An exposed, partly polar protein surface poses an awkward chemical problem: a binder must cover its greasy patches while compensating the charged and polar groups it takes away from water. Here that surface belongs to an archaeal EF-hand domain-containing protein, and the binder is a 94-residue minibinder.

Target sequence: MANNSALEKLKNVMNDAGKSVEELFAEMDADGDGTINGPEFYKGVKKLVGEALTPDQISMIIAAFDTNGDNRIDVMELRNALA

Starting binder: SEKLMKLLIKRSIAILYEFTDQLAAALDEPDSPEADDLIDNGEDFADEAEERIDPKKFPELAKKFDKIYDKFVKVVDKVEKKSGKKVKKRKKKS

The two are predicted to dock like this:
């Protein structure tokens, strides 16, 4: 339950659009270490649910899942949080 | 809080660097859908992020943001000129 409000917003807009977690990640190209970069995340969200999230909300989600502070998101952690 | 705002500003700077790097790599295909997406998304991202940065409270971070924003706009200008599209002069900040 240690979620940020931006993550909850993403879950809500995906649910409203009838979009799955699998569909979100299909728009993204994860690196071989299971991470994605910020622009790929922003693009994937925008393609899936439109302009539903602001750049601050994107940054808040990245901050929650960026384990090393290198602006990359751990896909497994994000996938589990969205389930 | 001031610590949260610093974190968000630093993330915005890093993301705009990533947008800029990816757009520069797209100079070989400047009219591709990928280049169009990077320009549109990067401009939207940068405009909103800039509005949230208080230069009086965070002058060094605001300066860093301004530098990367200017670099992003210059790369956008290069991509648009190579694609044959008209360059919008109001997008340039300096």
């Amino acid at each position: 339950m240690a979620n940020n409000s931006a993550l909850e917003k993403l879950k809500n807009v995906m649910n409203d659009a009838g979009k799955s977690v699998e569909e979100l990640f299909a728009e993204m190209d994860a690196d071989g270490d299971g991470t994605i970069n910020g622009p790929e995340f922003y693009k994937g969200v925008k393609k899936l649910v439109g302009e539903a999230l602001t750049p601050d909300q994107i940054s808040m989600i990245i901050a929650a899942f960026d384990t090393n502070g290198d602006n990359r998101i751990d896909v497994m952690e994000l996938r589990n949080a969205l389930a | 809080s001031e610590k949260l705002m610093k974190l968000l500003i630093k993330r915005s700077i890093a993301i705009l660097y990533e947008f800029t790097d990816q757009l520069a790599a797209a100079l070989d295909e400047p009219d591709s859908p990928e280049a169009d997406d990077l320009i549109d998304n990067g401009e939207d991202f940068a405009d909103e992020a800039e509005e949230r940065i208080d230069p009086k409270k965070f002058p060094e971070l605001a300066k860093k943001f301004d530098k990367i924003y200017d670099k992003f706009v210059k790369v956008v200008d290069k991509v648009e000129k190579k694609s044959g599209k008209k360059v919008k002069k109001r997008k340039k900040k300096s």

All structures and outcomes here are computed, and none is a laboratory measurement.

The binder begins with two helices against the target. The first runs past the target's Pro39, Ser59, Ile62 and Asp66, and the second meets its Tyr42, Lys46, Pro55 and Asp56. Each variant makes substitutions in the baseline, the best binder so far, and is compared with it.

## Position 7

Q: What does leucine 7 to methionine do in the binder's first helix?

A: It is predicted to stabilize the complex. Leu7 has no consistent contact, whereas Met7 reaches the target's Ala63, plausibly because its unbranched chain extends farther. Elsewhere, the binder's Ile15 and Ala49 gain contacts with the target's Pro39 and Pro55, respectively. Met7 joins the baseline.

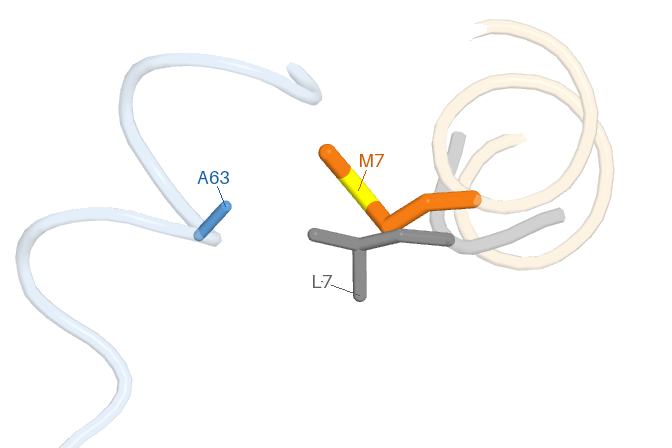
Leucine 7 to methionine beside the target's Ala63, with the old side chain gray, the new one orange and target residues blue. Throughout, dashed lines are the polar contacts of just the one model drawn; the discussion ignores those that don't recur across predictions.

## Positions 11 and 48

Q: What about arginine 11 to leucine with glutamate 48 to methionine?

A: The pair is predicted to destabilize the complex severely, and no reliable binding arrangement emerges. In the baseline, Arg11 forms a salt bridge with the target's Asp66 and a hydrogen bond with Asn71, while Glu48 rests against the target's Pro55. Leucine can make neither polar interaction, though either substitution could be responsible.

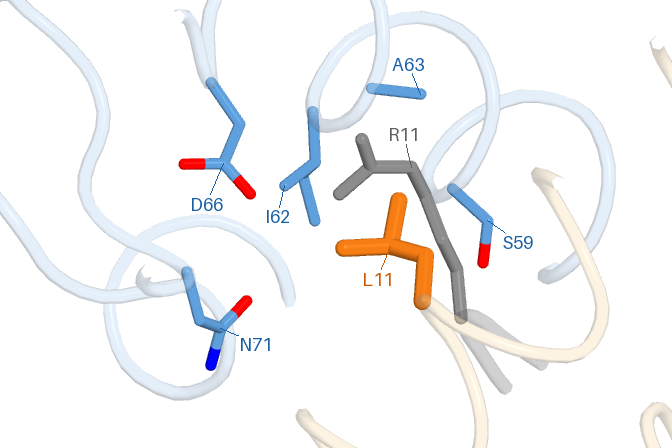
Arginine 11 to leucine, with the target's Ser59, Ile62, Ala63, Asp66 and Asn71.

## Position 11

Q: How does arginine 11 to glutamine fare?

A: A large destabilization is predicted. Gln11 still touches the target's Ser59 and Ile62 and hydrogen-bonds to Asn71, but loses Ala63 and the Asp66 salt bridge. Polarity alone seems insufficient here, which suggests that arginine's charge and reach matter.

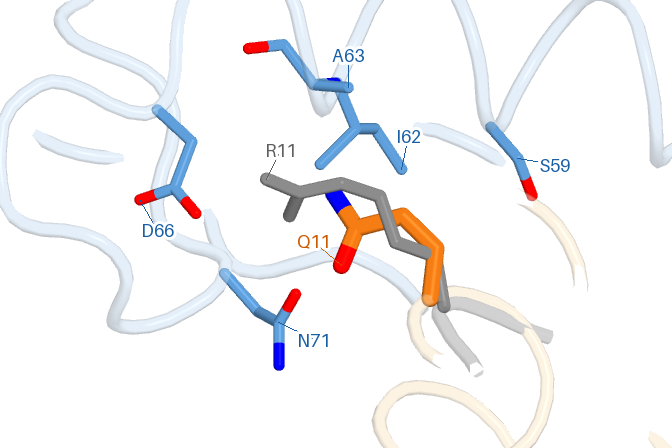
Arginine 11 to glutamine among the target's Ser59, Ile62, Ala63, Asp66 and Asn71.

## Position 45

Q: What follows from phenylalanine 45 to glutamine, in the second helix?

A: This is predicted to destabilize the complex greatly, leaving its arrangement uncertain. Phe45 lies against the target's Tyr42 and Pro55, and a polar amide is probably a poor replacement for an aromatic face between those rings.

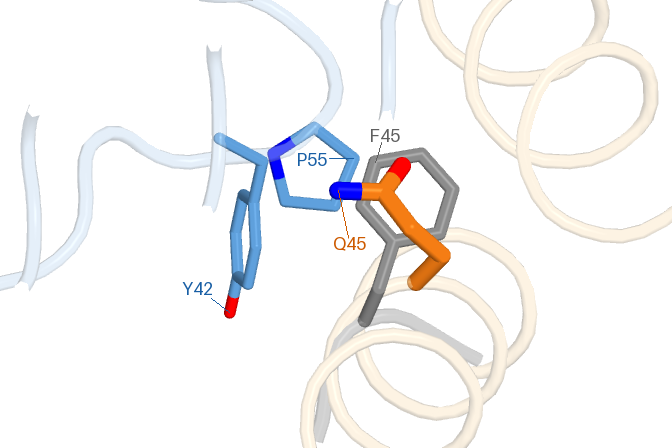
Phenylalanine 45 to glutamine near the target's Tyr42 and Pro55, with the variant superimposed on the earlier design's pose.

## Positions 41 and 45

Q: And asparagine 41 to aspartate with phenylalanine 45 to tryptophan?

A: Together they are predicted to stabilize the complex. Asp41 turns a hydrogen bond with the target's Lys46 into a salt bridge, keeping contact with Tyr42 but dropping Lys43, which the binder's Asp37 now touches. The larger ring of Trp45 retains the target's Tyr42 and Pro55 and adds Ile58. Both changes make chemical sense, but their contributions cannot be separated. Both enter the baseline.

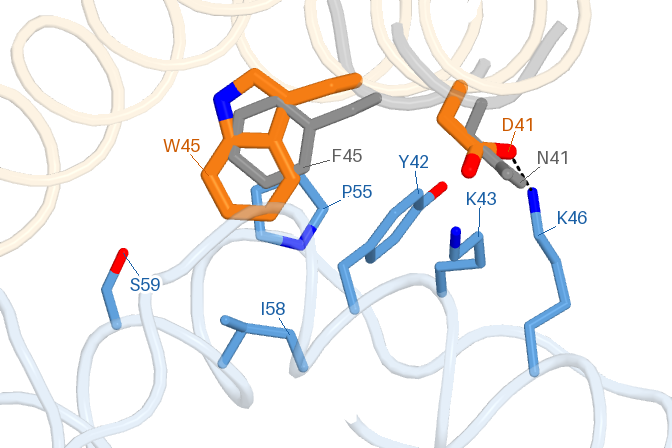
Asparagine 41 to aspartate and phenylalanine 45 to tryptophan, with the target's Tyr42, Lys43, Lys46, Pro55, Ile58 and Ser59.

## Position 12

Q: What does serine 12 to asparagine do in the first helix?

A: The variant is predicted to destabilize the complex sharply. The binder adopts a different pose, yet either side chain only grazes the target's Ser59, so the local contacts do not explain the result.

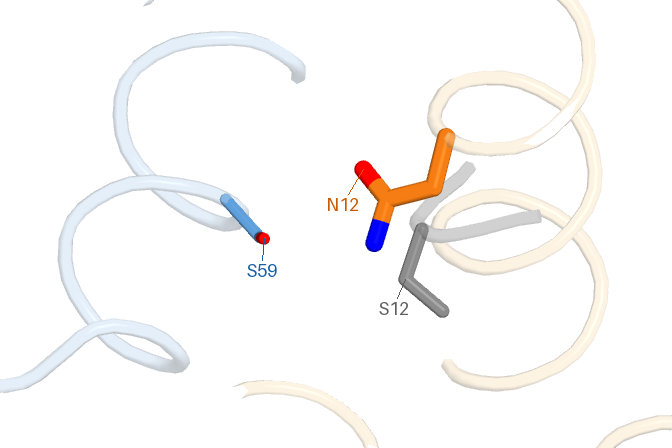
Serine 12 to asparagine beside the target's Ser59.

## Positions 12 and 62

Q: What if serine 12 to asparagine comes with alanine 62 to serine?

A: This combination is predicted to stabilize the complex. Where Ser12 only brushes the target's Ser59, Asn12 now hydrogen-bonds to Ser59 and Asp56 and lies against Pro55. The binder's Asp44 loses its salt bridge to the target's Lys46.

Position 62, in the binder's third helix, has no consistent target contact before or after. Ser62 is nevertheless all that distinguishes this variant from the previous one, so it may act indirectly, in a way the contacts do not reveal. The baseline takes both substitutions.

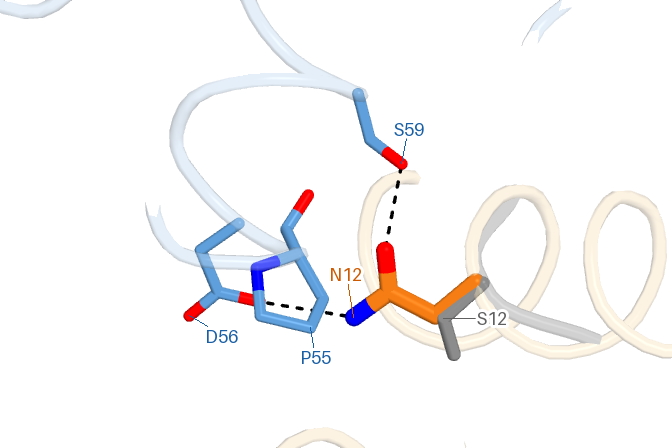
Serine 12 to asparagine with the target's Pro55, Asp56 and Ser59.

## Positions 15 and 52

Q: How about isoleucine 15 to methionine with arginine 52 to glutamine?

A: The prediction is a strongly destabilized complex. Met15 keeps the target's Gly38 and Pro39 but trades Ile62 for Tyr42. Neutral Gln52 gives up arginine's salt bridge to the target's Asp56. The binder shifts, and its Met7 leaves the target's Ala63. Either substitution might start that movement.

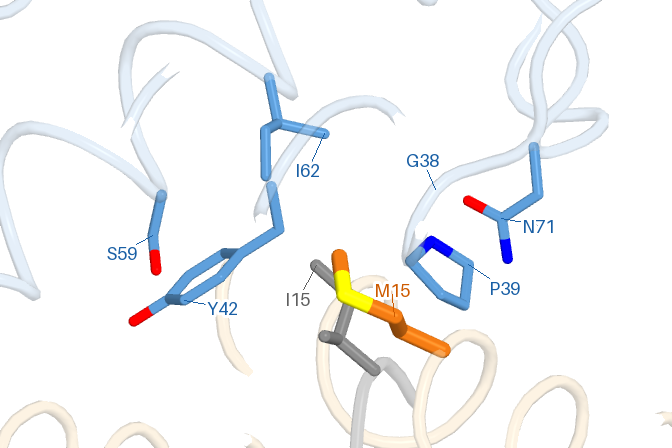
Isoleucine 15 to methionine near the target's Gly38, Pro39, Tyr42 and Ile62.

## Positions 18 and 48

Q: What comes of glutamate 18 to glutamine with glutamate 48 to leucine?

A: They are predicted to destabilize the complex markedly. Gln18 keeps the contact with the target's Pro39 and the hydrogen bond to the Gly38 backbone, adding backbone bonds to Asp70 and Asn71. Leu48 touches the target's Pro55, as Glu48 does. These contacts do not account for the loss, a reminder that extra hydrogen bonds guarantee nothing.

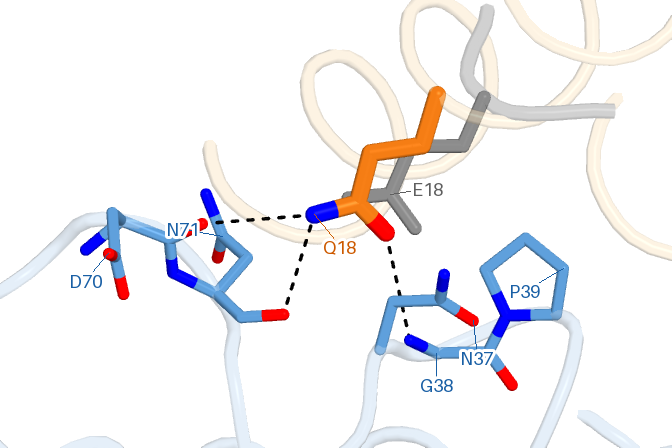
Glutamate 18 to glutamine with the target's Asn37, Gly38, Pro39, Asp70 and Asn71.

## Positions 22 and 48

Q: What about glutamine 22 to methionine with glutamate 48 to aspartate?

A: Predicted stability is essentially unchanged, and the baseline stays. Met22 gives up a hydrogen bond to the target's Asn37 but remains against Pro39. Asp48 preserves both the negative charge and the contact with the target's Pro55. The hydrogen bond looks dispensable, unless the two effects cancel.

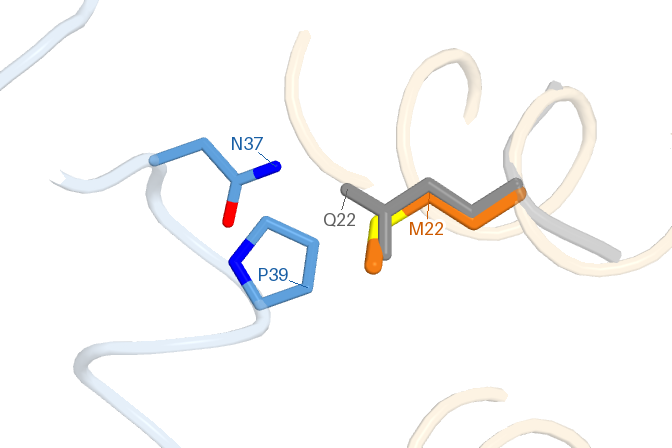
Glutamine 22 to methionine beside the target's Asn37 and Pro39.

## Positions 19 and 41

Q: How does the binder take phenylalanine 19 to methionine with aspartate 41 to glutamate?

A: Its complex is predicted to be greatly destabilized. Met19 still meets the target's Pro39, though without a flat ring. Glu41 loses both the target's Tyr42 and the Lys46 salt bridge, and the pose moves. The right charge may also need the right length, but the change at 19 could contribute too.

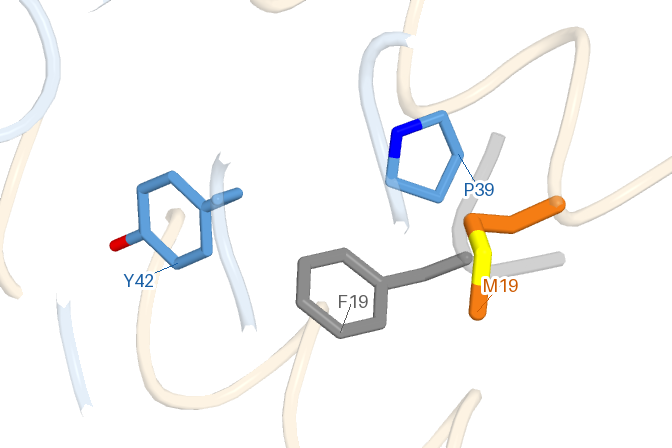
Phenylalanine 19 to methionine near the target's Pro39 and Tyr42.

## Positions 8 and 52

Q: What is the effect of leucine 8 to methionine with arginine 52 to lysine?

A: A steep drop in stability is predicted. Met8 keeps the target's Ser59 and Met60 but loses Asp56. Lys52, although still positive, no longer pairs with that same aspartate, and the binder shifts. Arginine's longer reach and broad charged tip may suit Asp56 better, though this pair cannot establish that.

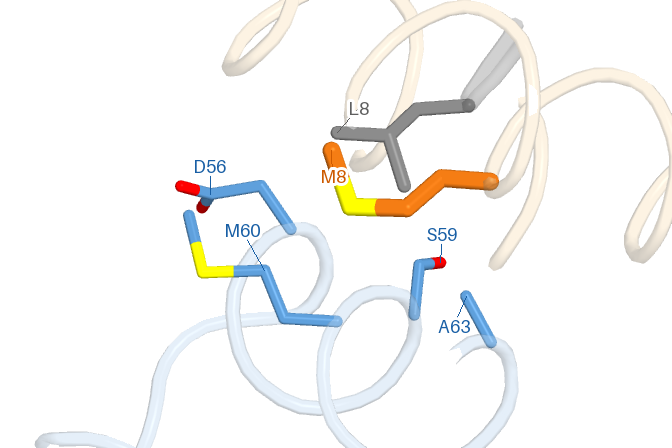
Leucine 8 to methionine with the target's Asp56, Ser59, Met60 and Ala63.

## Positions 15 and 41

Q: And isoleucine 15 to tyrosine with aspartate 41 to leucine?

A: These are predicted to destabilize the complex heavily, with no dependable pose. Tyrosine may be too bulky for the space Ile15 occupies by the target's Gly38, Pro39 and Ile62, and leucine cannot reproduce the salt bridge to the target's Lys46.

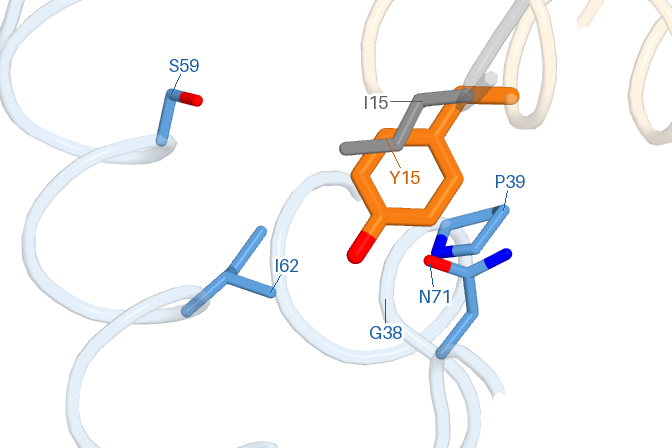
Isoleucine 15 to tyrosine near the target's Gly38, Pro39 and Ile62.

## Positions 11 and 22

Q: What happens with arginine 11 to leucine and glutamine 22 to glutamate?

A: The complex is predicted to be far less stable. Leu11 touches the target's Ser59, Ile62, Ala63 and Asn71, but the Asp66 salt bridge and Asn71 hydrogen bond vanish. Glu22 retains its bond to the target's Asn37 while bringing negative charge close to the target's Glu40. Lost attraction and new repulsion may both contribute.

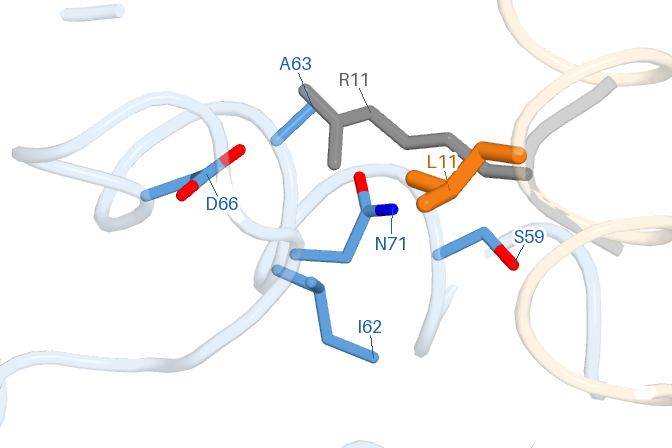
Arginine 11 to leucine beside the target's Ser59, Ile62, Ala63, Asp66 and Asn71.

## Position 15

Q: What does isoleucine 15 to leucine do?

A: It is predicted to destabilize the complex drastically, and the binder finds no convincing placement. These side chains are isomers that branch at different carbons, so the fit against the target's Gly38, Pro39 and Ile62 probably depends on shape as well as hydrophobicity.

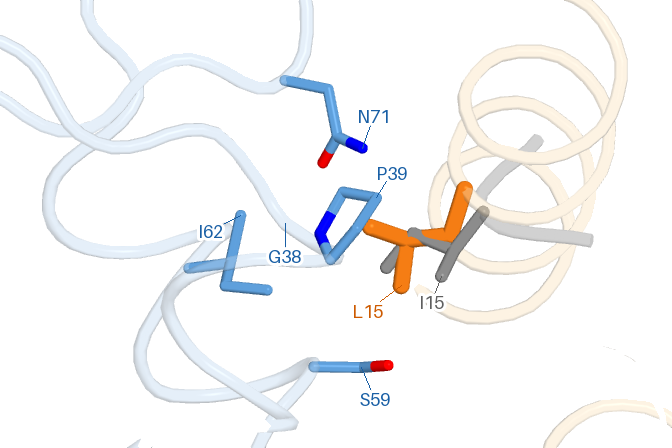
Isoleucine 15 to leucine with the target's Gly38, Pro39 and Ile62.

## Position 11

Q: What about arginine 11 to glutamate?

A: Reversing the charge is predicted to destabilize the complex profoundly. Glu11 keeps only the target's Ser59, losing Ala63, Asp66 and Asn71. As with glutamine and leucine, the missing positive partner for Asp66 is a likely cause.

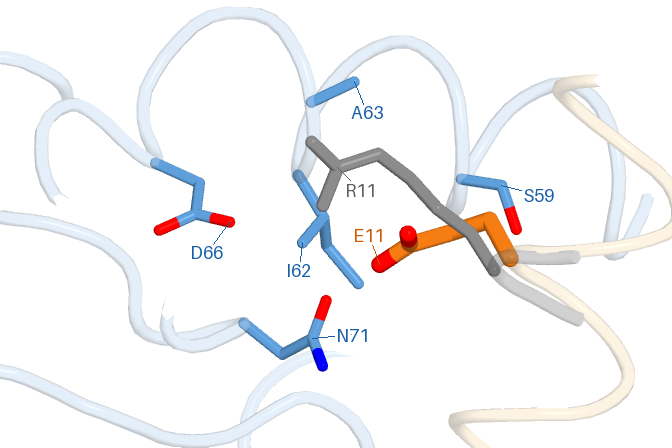
Arginine 11 to glutamate among the target's Ser59, Ile62, Ala63, Asp66 and Asn71.

## Positions 12 and 49

Q: How do asparagine 12 to phenylalanine and alanine 49 to isoleucine fare?

A: They are predicted to destabilize the complex by a wide margin. Phe12 touches the target's Pro55, Asp56 and Ser59 but cannot make asparagine's hydrogen bonds. Ile49 loses the contact that alanine has with the target's Pro55. Added bulk at either position may disturb the fit.

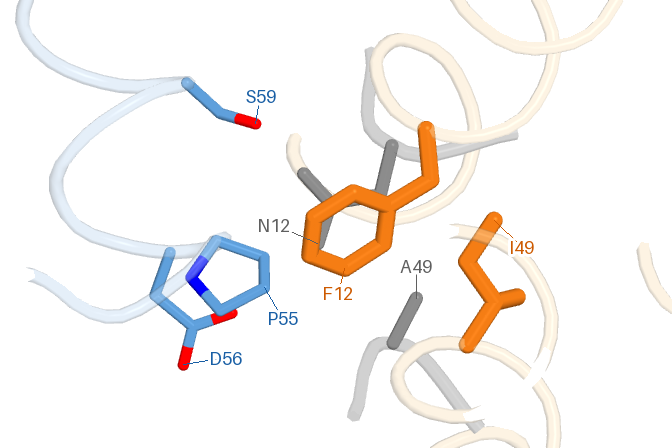
Asparagine 12 to phenylalanine with the target's Pro55, Asp56 and Ser59.

## What the target wants

The best design carries Met7, Asn12, Asp41, Trp45 and Ser62. It is predicted to form a far more stable complex than the starting binder, with a confidently modelled interface.

Final binder: SEKLMKMLIKRNIAILYEFTDQLAAALDEPDSPEADDLIDDGEDWADEAEERIDPKKFPELSKKFDKIYDKFVKVVDKVEKKSGKKVKKRKKKS

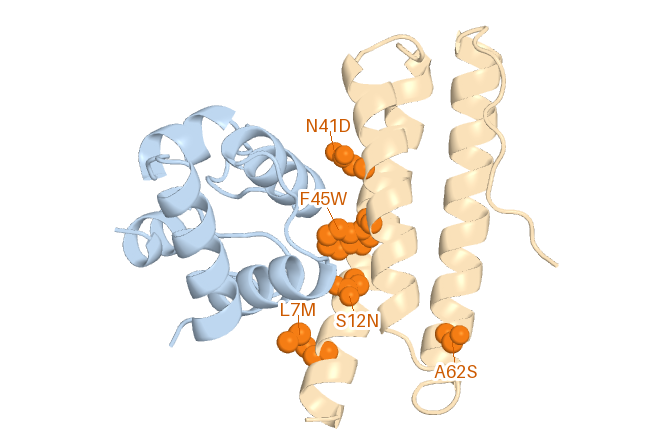
The final complex, with the target pale blue, the binder pale orange and side chains that differ from the start as orange spheres.

Single substitutions give the clearest guidance. The predictions favor arginine at binder position 11 for the target's Asp66, isoleucine at 15 against its Gly38, Pro39 and Ile62, an aromatic ring at 45 between its Tyr42 and Pro55, and methionine at 7 reaching its Ala63.

Paired substitutions suggest, less firmly, tryptophan as that ring, aspartate at 41 for the target's Lys46, and arginine at 52 for its Asp56. Asparagine at 12 is favored only alongside the binder's Ser62, while positions 22 and 48 tolerate methionine and aspartate together.

The predictions argue against removing the positive charge at 11, reshaping 15, putting a polar amide at 45 and, more tentatively, adding bulk at 12 and 49 together. This target appears to want closely fitted nonpolar side chains, flanked by charges that can reach their partners.